Scientist: The target is a nucleoside 2-deoxyribosyltransferase-like protein from Paenibacillus.

Target sequence: MLSVIVLGFRMEDVVNIPEIAWAFPDTSASSSLSGREYALIVDKMVDQADVVLVNLQRTGFSCTEVVVMHQAFKQHKFILGVGVQASEPLIDSFVSKQVVELSSAIQHMQKHYMLISQS

Starting binder: MSYEEAEELALEIARLLIRLHALGYRAAVYEDDKYYYARVQNRRTREAIVVEAASEEEFLREKRRLREELRRLLRRQ

The two are predicted to dock like this:
């Protein structure tokens, strides 16, 4: 199963695909968690991820999103960007590959990934 | 490189990854016309091999490098 962290898309924006486990860092937050506890959860999410899927068609990124992208970049995880980000050069530098739209990103993940390590 | 040689290289890599999966490795591979990425990681040690190519000329070189690294991993088993 491919593990994908989603940044800047909502759960209803992605389709349910049996071989992809979607993770949304923002929905993992709880008011009962300290910031340090949440940071450790995000750390584990990035460690387990195969891909970071990021919406580039916007002007702002949360601290969580920047941390996720930077950690994924340092771990050489595949960061798949949807759209073009012209106003944030640092974010663009983290991205491995850009595609025009979300459906193209999903097709690439379904078609081009060999899921050899499933389970 | 001929089309046949590229197909043989891709098949060799796939066979090596299947064997490494049985030994506890996790692989993620992305490929289209212009871009190649592969990350092969030992689940226990977290050691990883990563290759990345952004041009057609680099594809062959990086795939051959991946094949040799995967062969080396199998020989150490």
């Amino acid at each position: 199963m491919l593990s994908v962290i989603v940044l800047g898309f909502r759960m209803e924006d992605v389709v349910n695909i049996p071989e992809i486990a979607w993770a949304f860092p923002d929905t993992s937050a709880s008011s009962s968690l300290s910031g340090r506890e949440y940071a450790l959860i995000v750390d584990k999410m990035v460690d387990q991820a195969d891909v970071v899927l990021v919406n580039l068609q916007r002007t702002g990124f949360s601290c969580t999103e920047v941390v996720v992208m930077h950690q994924a970049f340092k771990q050489h995880k595949f960061i798949l960007g949807v759209g073009v980000q012209a106003s944030e050069p640092l974010i663009d530098s983290f991205v491995s590959k850009q595609v025009v739209e979300l459906s193209s990103a999903i097709q690439h993940m379904q078609k081009h990934y060999m899921l050899i390590s499933q389970s | 490189m001929s089309y046949e040689e590229a197909e043989e290289l891709a098949l060799e890599i796939a066979r090596l990854l299947i064997r490494l999966h049985a030994l506890g490795y996790r692989a993620a591979v992305y490929e289209d016309d212009k871009y190649y990425y592969a990350r092969v990681q030992n689940r226990r040690t977290r050691e990883a091999i990563v290759v990345e190519a952004a041009s057609e000329e680099e594809f062959l070189r990086e795939k051959r490098r991946l094949r040799e690294e995967l062969r080396r991993l199998l020989r150490r088993q």

Colleague: Every structure and every effect on binding here is computed, not measured.

Scientist: The first round is Y30F. The binder's Y30, on its first strand, packs against the target's F78, K97, H108 and Y113 and hydrogen-bonds to H108. Is the variant predicted to bind more strongly than the starting design, or more weakly?

Colleague: Neither; it comes out about the same, so the start remains the incumbent, our best design so far. F30 packs on the target's V51, F78 and Y113, while the binder's H21 loses a hydrogen bond to the target's S117 backbone. The ring seems to matter more than its hydroxyl.

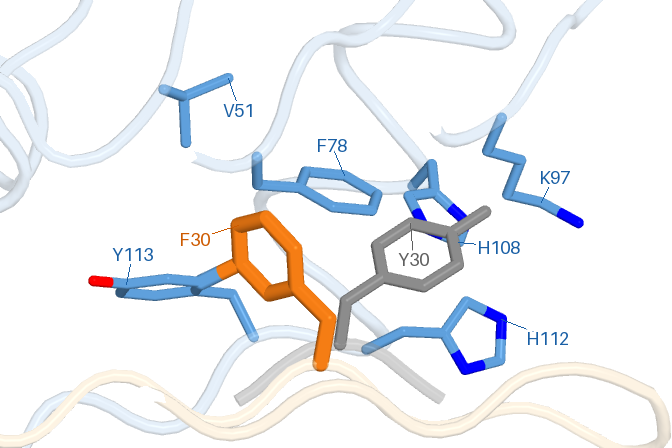
Y30F near the target's F78, H108 and Y113, with the old side chain gray, the new one orange and target residues blue. In every panel, a dashed line is a polar contact in that particular model; the discussion ignores those that don't recur across predictions.

Scientist: A28E changes an alanine on the same strand that rests against the target's Y113. What's the predicted effect on binding?

Colleague: Negative, and we keep the alanine. The variant has no reliable placement on the target. Glutamate may be too long for this spot, and the target's nearby D50 could repel it.

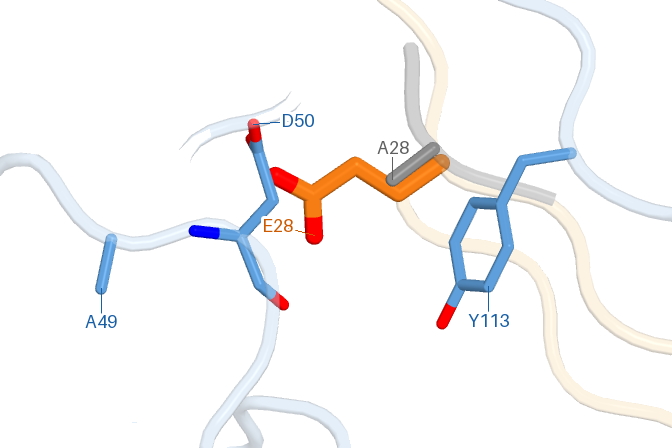
A28E laid onto the incumbent's pose, with the target's A49, D50 and Y113.

Scientist: Take V29A+E31M, also on the first strand. V29 packs on the target's M114, and E31 makes a backbone hydrogen bond to the target's H112. Would the modelled complex be more or less stable?

Colleague: Less stable, so both are dropped. The binding geometry becomes uncertain, leaving no contacts to show which mutation is responsible.

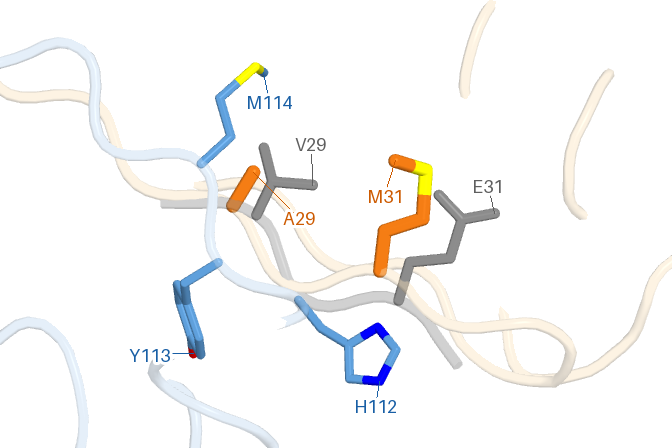
V29A+E31M with the target's H112, Y113 and M114.

Scientist: Y37F is on the second strand, where the tyrosine packs on the target's F78 and hydrogen-bonds to the backbone of H76 and F78. A stronger predicted binder, or a weaker one?

Colleague: A stronger one, and it becomes the incumbent. F37 lies against the target's H76, K77 and F78. On the binder's helix, I18 and H21 pick up the target's L115 while L17 leaves I116. Broader ring packing probably outweighs the lost hydrogen bonds.

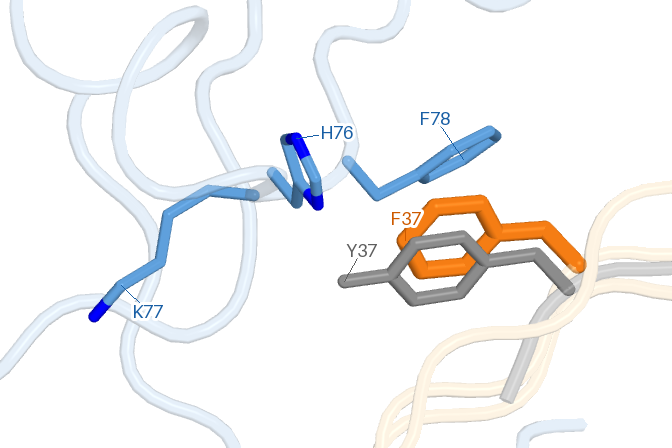
Y37F with the target's H76, K77 and F78.

Scientist: What is the computed effect of A22R+E31N? A22, on the helix, has no steady contact with the target, and E31 now only grazes the target's H108.

Colleague: Positive, so both carry forward. N31 pairs backbone to backbone with the target's H112, and the binder's A27 does likewise with I116. L17 returns to the target's I116, while I18 and H21 leave L115. R22 still has no steady contact. Better strand pairing is a plausible reason, but neither mutation is tested alone.

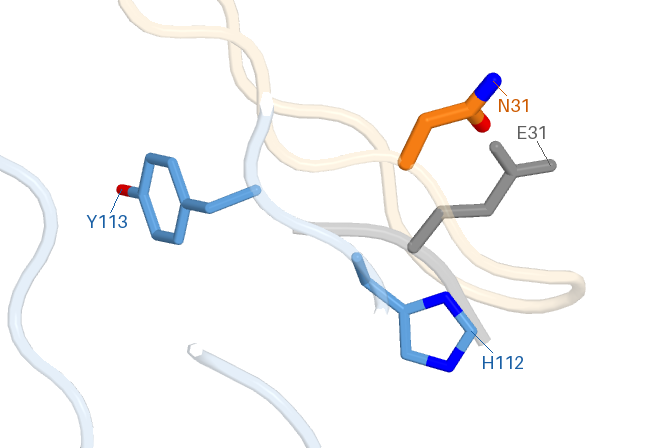
E31N with the target's H112 and Y113.

Scientist: Now V29A by itself. In the incumbent, V29 pairs its backbone with that of the target's M114. Is the complex expected to be more or less stable?

Colleague: Much less stable; valine stays. A29 keeps the backbone bond and the binder's A28 gains contact with the target's L115, so the contacts don't explain the drop. Branched valine favors a strand more than alanine does, and may hold this edge in shape for pairing.

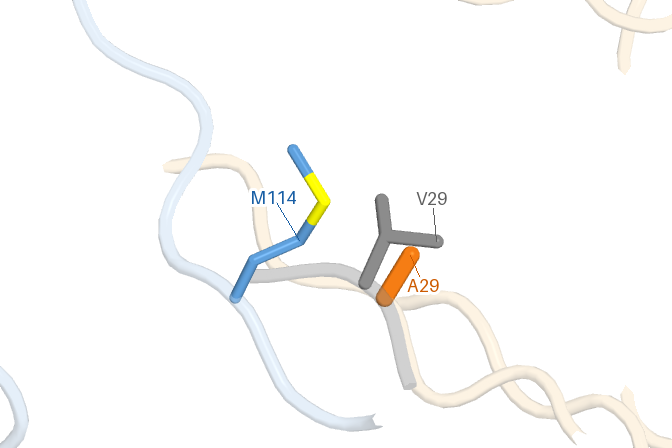
V29A with the target's M114.

Scientist: R26N+R46F replaces arginines on the first and third strands. R26 forms a salt bridge with the target's D50, hydrogen-bonds to the M1 backbone and packs on S117. R46 sits near the target's K77, a like charge. Stronger or weaker in the prediction?

Colleague: Far weaker, with no dependable pose, and both arginines stay. Losing the salt bridge to D50 could be costly, though the pair doesn't let us separate the two changes.

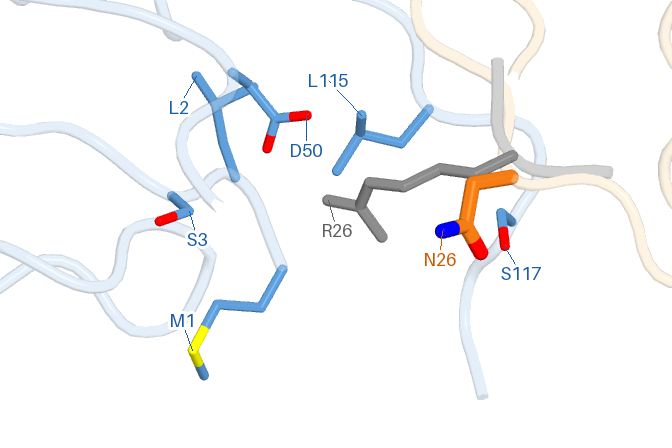
R26N laid onto the incumbent's pose, with target residues including M1, D50 and S117.

Scientist: A28N puts a neutral amide where the alanine touches the target's Y113. What does that do to predicted binding?

Colleague: It weakens it, so the incumbent stands. N28 still touches Y113 and even adds a hydrogen bond to the target's D50. Taken with the glutamate result, that suggests a tight site where partly burying a polar group costs more than the bond repays.

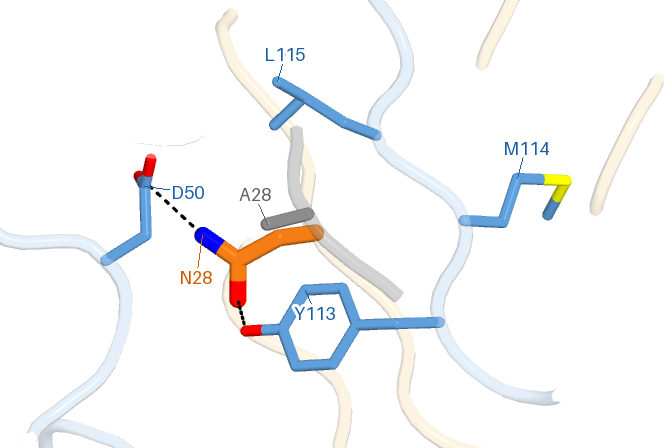
A28N with the target's D50, Y113, M114 and L115.

Scientist: Consider H21A+F37W. On the helix, H21 packs on the target's I116 and S117 and hydrogen-bonds to the I116 backbone. F37 packs on the target's H76, K77 and F78. Would the modelled complex gain or lose stability?

Colleague: It gains a great deal, and this is the new incumbent. A21 still touches I116 and S117, and W37 spans K77, F78 and Y113. The binder's A27 stops packing on the target's I116, and its Y35 leaves K97. The larger ring may fill its site better, and alanine may let the helix settle closer, but the credit can't be divided.

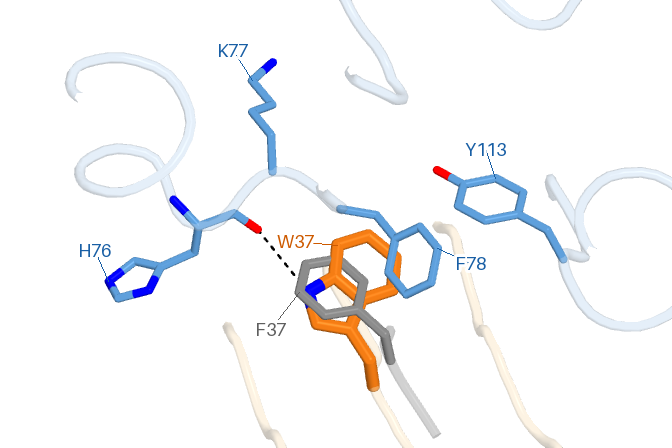
F37W with the target's H76, K77, F78 and Y113.

Scientist: A27W+A28R enlarges neighbors on the first strand. A27 pairs with the backbone of the target's I116, and A28 touches Y113. What's the predicted effect?

Colleague: Strongly negative, and both alanines stay. No convincing arrangement of the complex emerges. So much bulk could keep the strands from meeting. That fits the other changes at 28, but says little about 27 alone.

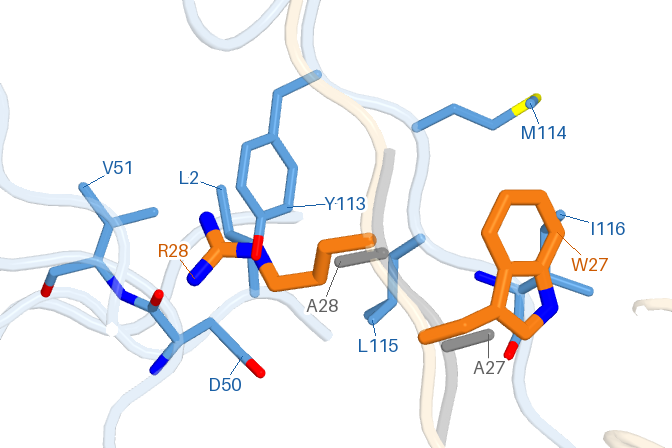
A27W+A28R laid onto the incumbent's pose, with target residues including D50, Y113 and I116.

Scientist: V51G removes a side chain from the binder's third strand that has no steady contact with the target. Is predicted binding stronger or weaker?

Colleague: Neither; it's about equivalent, so the incumbent keeps its valine. G51 makes a backbone hydrogen bond to the target's H76. The binder's W37 also packs on H76 and hydrogen-bonds to it, and A28 reaches the target's L115. Glycine's flexibility may offset those gains.

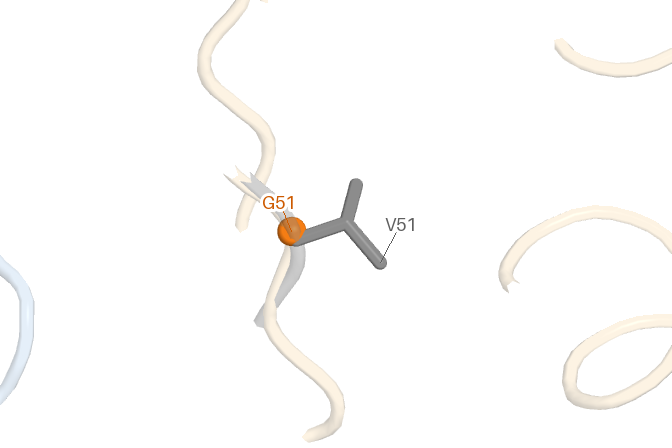
V51G, with no target residue close enough to be drawn.

Scientist: A21G takes away the methyl group that sits on the target's I116 and S117. More or less stable, as modelled?

Colleague: Less stable, so alanine is retained. G21 only brushes the target's S117 and Q118. The methyl probably supplies useful packing, and glycine also tends to loosen a helix.

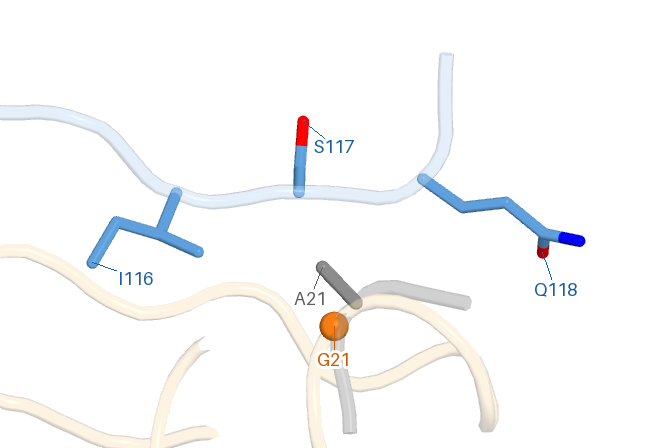
A21G with the target's I116, S117 and Q118.

Scientist: In the incumbent, the binder's R46 forms a salt bridge with the target's D47. Does R46A give a stronger or a weaker predicted binder?

Colleague: A far weaker one, whose position on the target is uncertain. Arginine stays. This time the change is isolated, which suggests that the charge pair helps anchor the third strand.

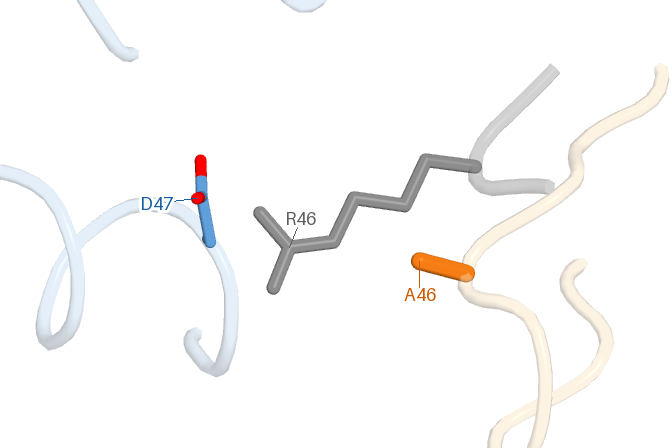
R46A with the target's D47.

Scientist: Y35R changes a second-strand tyrosine that packs on the target's F78 and S96. What's the computed effect on binding?

Colleague: Sharply negative, and we keep tyrosine. R35 still touches F78 and hydrogen-bonds to the S96 backbone. The binder's R26 and V29 even add packing on the target's S117 and M114, respectively. I'd infer that a flat ring suits F78 better than a flexible charged chain, especially near the target's positive K97.

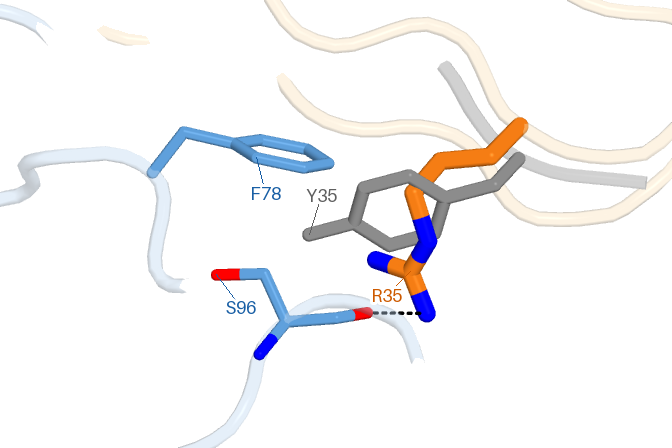
Y35R with the target's F78 and S96.

Scientist: Next comes R26F+V29E. R26 has its salt bridge to the target's D50, its hydrogen bond to the M1 backbone and some packing on L115. V29 pairs with the target's M114. Would the predicted complex be more or less stable?

Colleague: Much less stable, so neither is kept. The binder shifts: F26 rests on the target's L2 and D50, and E29 scarcely reaches H112. The binder's L17 and A27 lose the target's I116, and A21 loses S117. New hydrogen bonds from its R46 to the target's D47 backbone and its E52 to H76 don't compensate, and R46 nears the like-charged K77. Losing the D50 salt bridge, the strand pairing or both could explain it.

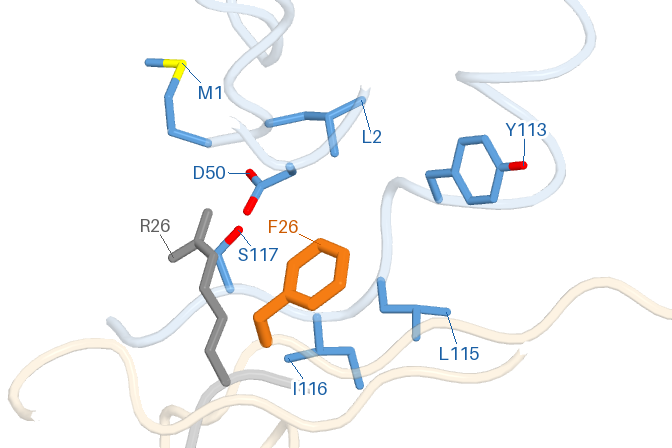
R26F with target residues including M1, L2, D50 and L115.

Scientist: A14I changes a helix residue with no steady target contact. Is the variant expected to bind more strongly or more weakly?

Colleague: More strongly, and it takes over as incumbent. I14 packs on the target's M114 and I116. The longer nonpolar side chain apparently reaches a hydrophobic patch that alanine leaves uncovered.

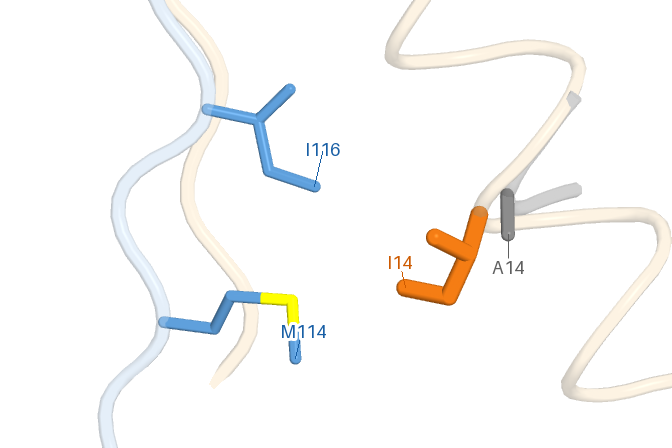
A14I with the target's M114 and I116.

Scientist: And the predicted effect of V29M+Y30I? V29 pairs with the backbone of the target's M114. Y30 packs on the target's F78, K97, H112 and Y113 and hydrogen-bonds to H108.

Colleague: Heavily negative, so the incumbent holds. M29 keeps the backbone bond and packs on M114, but I30 touches only F78 and Y113. The binder's A28 and W37 both lose the target's Y113, and Y35 loses S96. Removing the ring may unsettle this aromatic cluster, though replacing V29 could also be responsible.

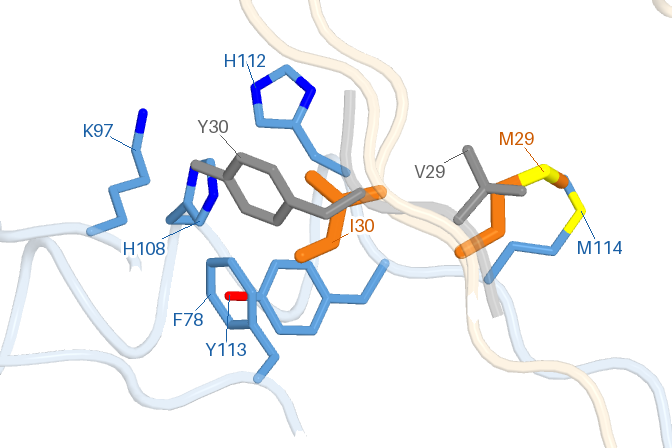
V29M+Y30I with target residues including F78, H108, Y113 and M114.

Scientist: Which design is best overall?

Colleague: The one carrying A14I+H21A+A22R+E31N+Y37W relative to the start. It is predicted to bind far better, with a confidently modelled interface.

Final binder: MSYEEAEELALEIIRLLIRLARLGYRAAVYNDDKYYWARVQNRRTREAIVVEAASEEEFLREKRRLREELRRLLRRQ

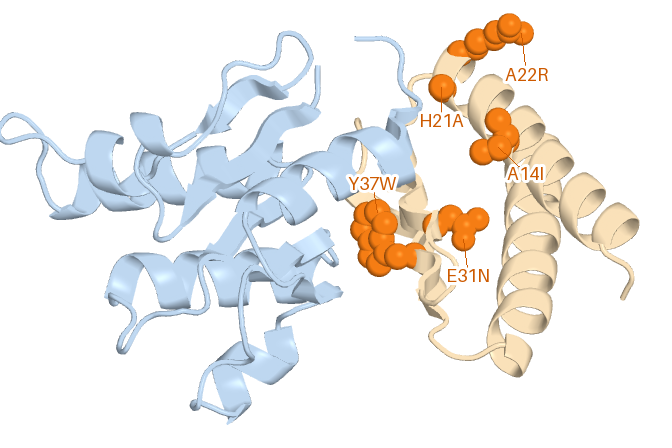
The whole final complex, with the target pale blue, the binder pale orange and the side chains that differ from the start as orange spheres.

Scientist: So what does this target want from a binder?

Colleague: The predictions favor a strand whose residues 27, 29 and 31 pair with the backbone of the target's I116, M114 and H112. On the binder, that goes with valine at 29 and small alanine at 28. Asparagine suits 31, though it arrives with a partner mutation.

Around the target's F78, they favor aromatic binder residues: tyrosine or phenylalanine at 30, tyrosine at 35, and phenylalanine or tryptophan at 37, with tryptophan in the best design. The helix does best with isoleucine at 14 and alanine at 21, covering the target's M114, I116 and S117 alongside its own L17.

They also favor arginine at 46 for the target's D47 and, on less direct evidence, at 26 for D50. The binder's D32 pairs with the target's K97 too, but is untested. Avoid larger polar residues at 28, glycine at 21, arginine at 35, and giving up V29 or those arginine salt bridges. An extra hydrogen bond alone is no assurance of better predicted binding.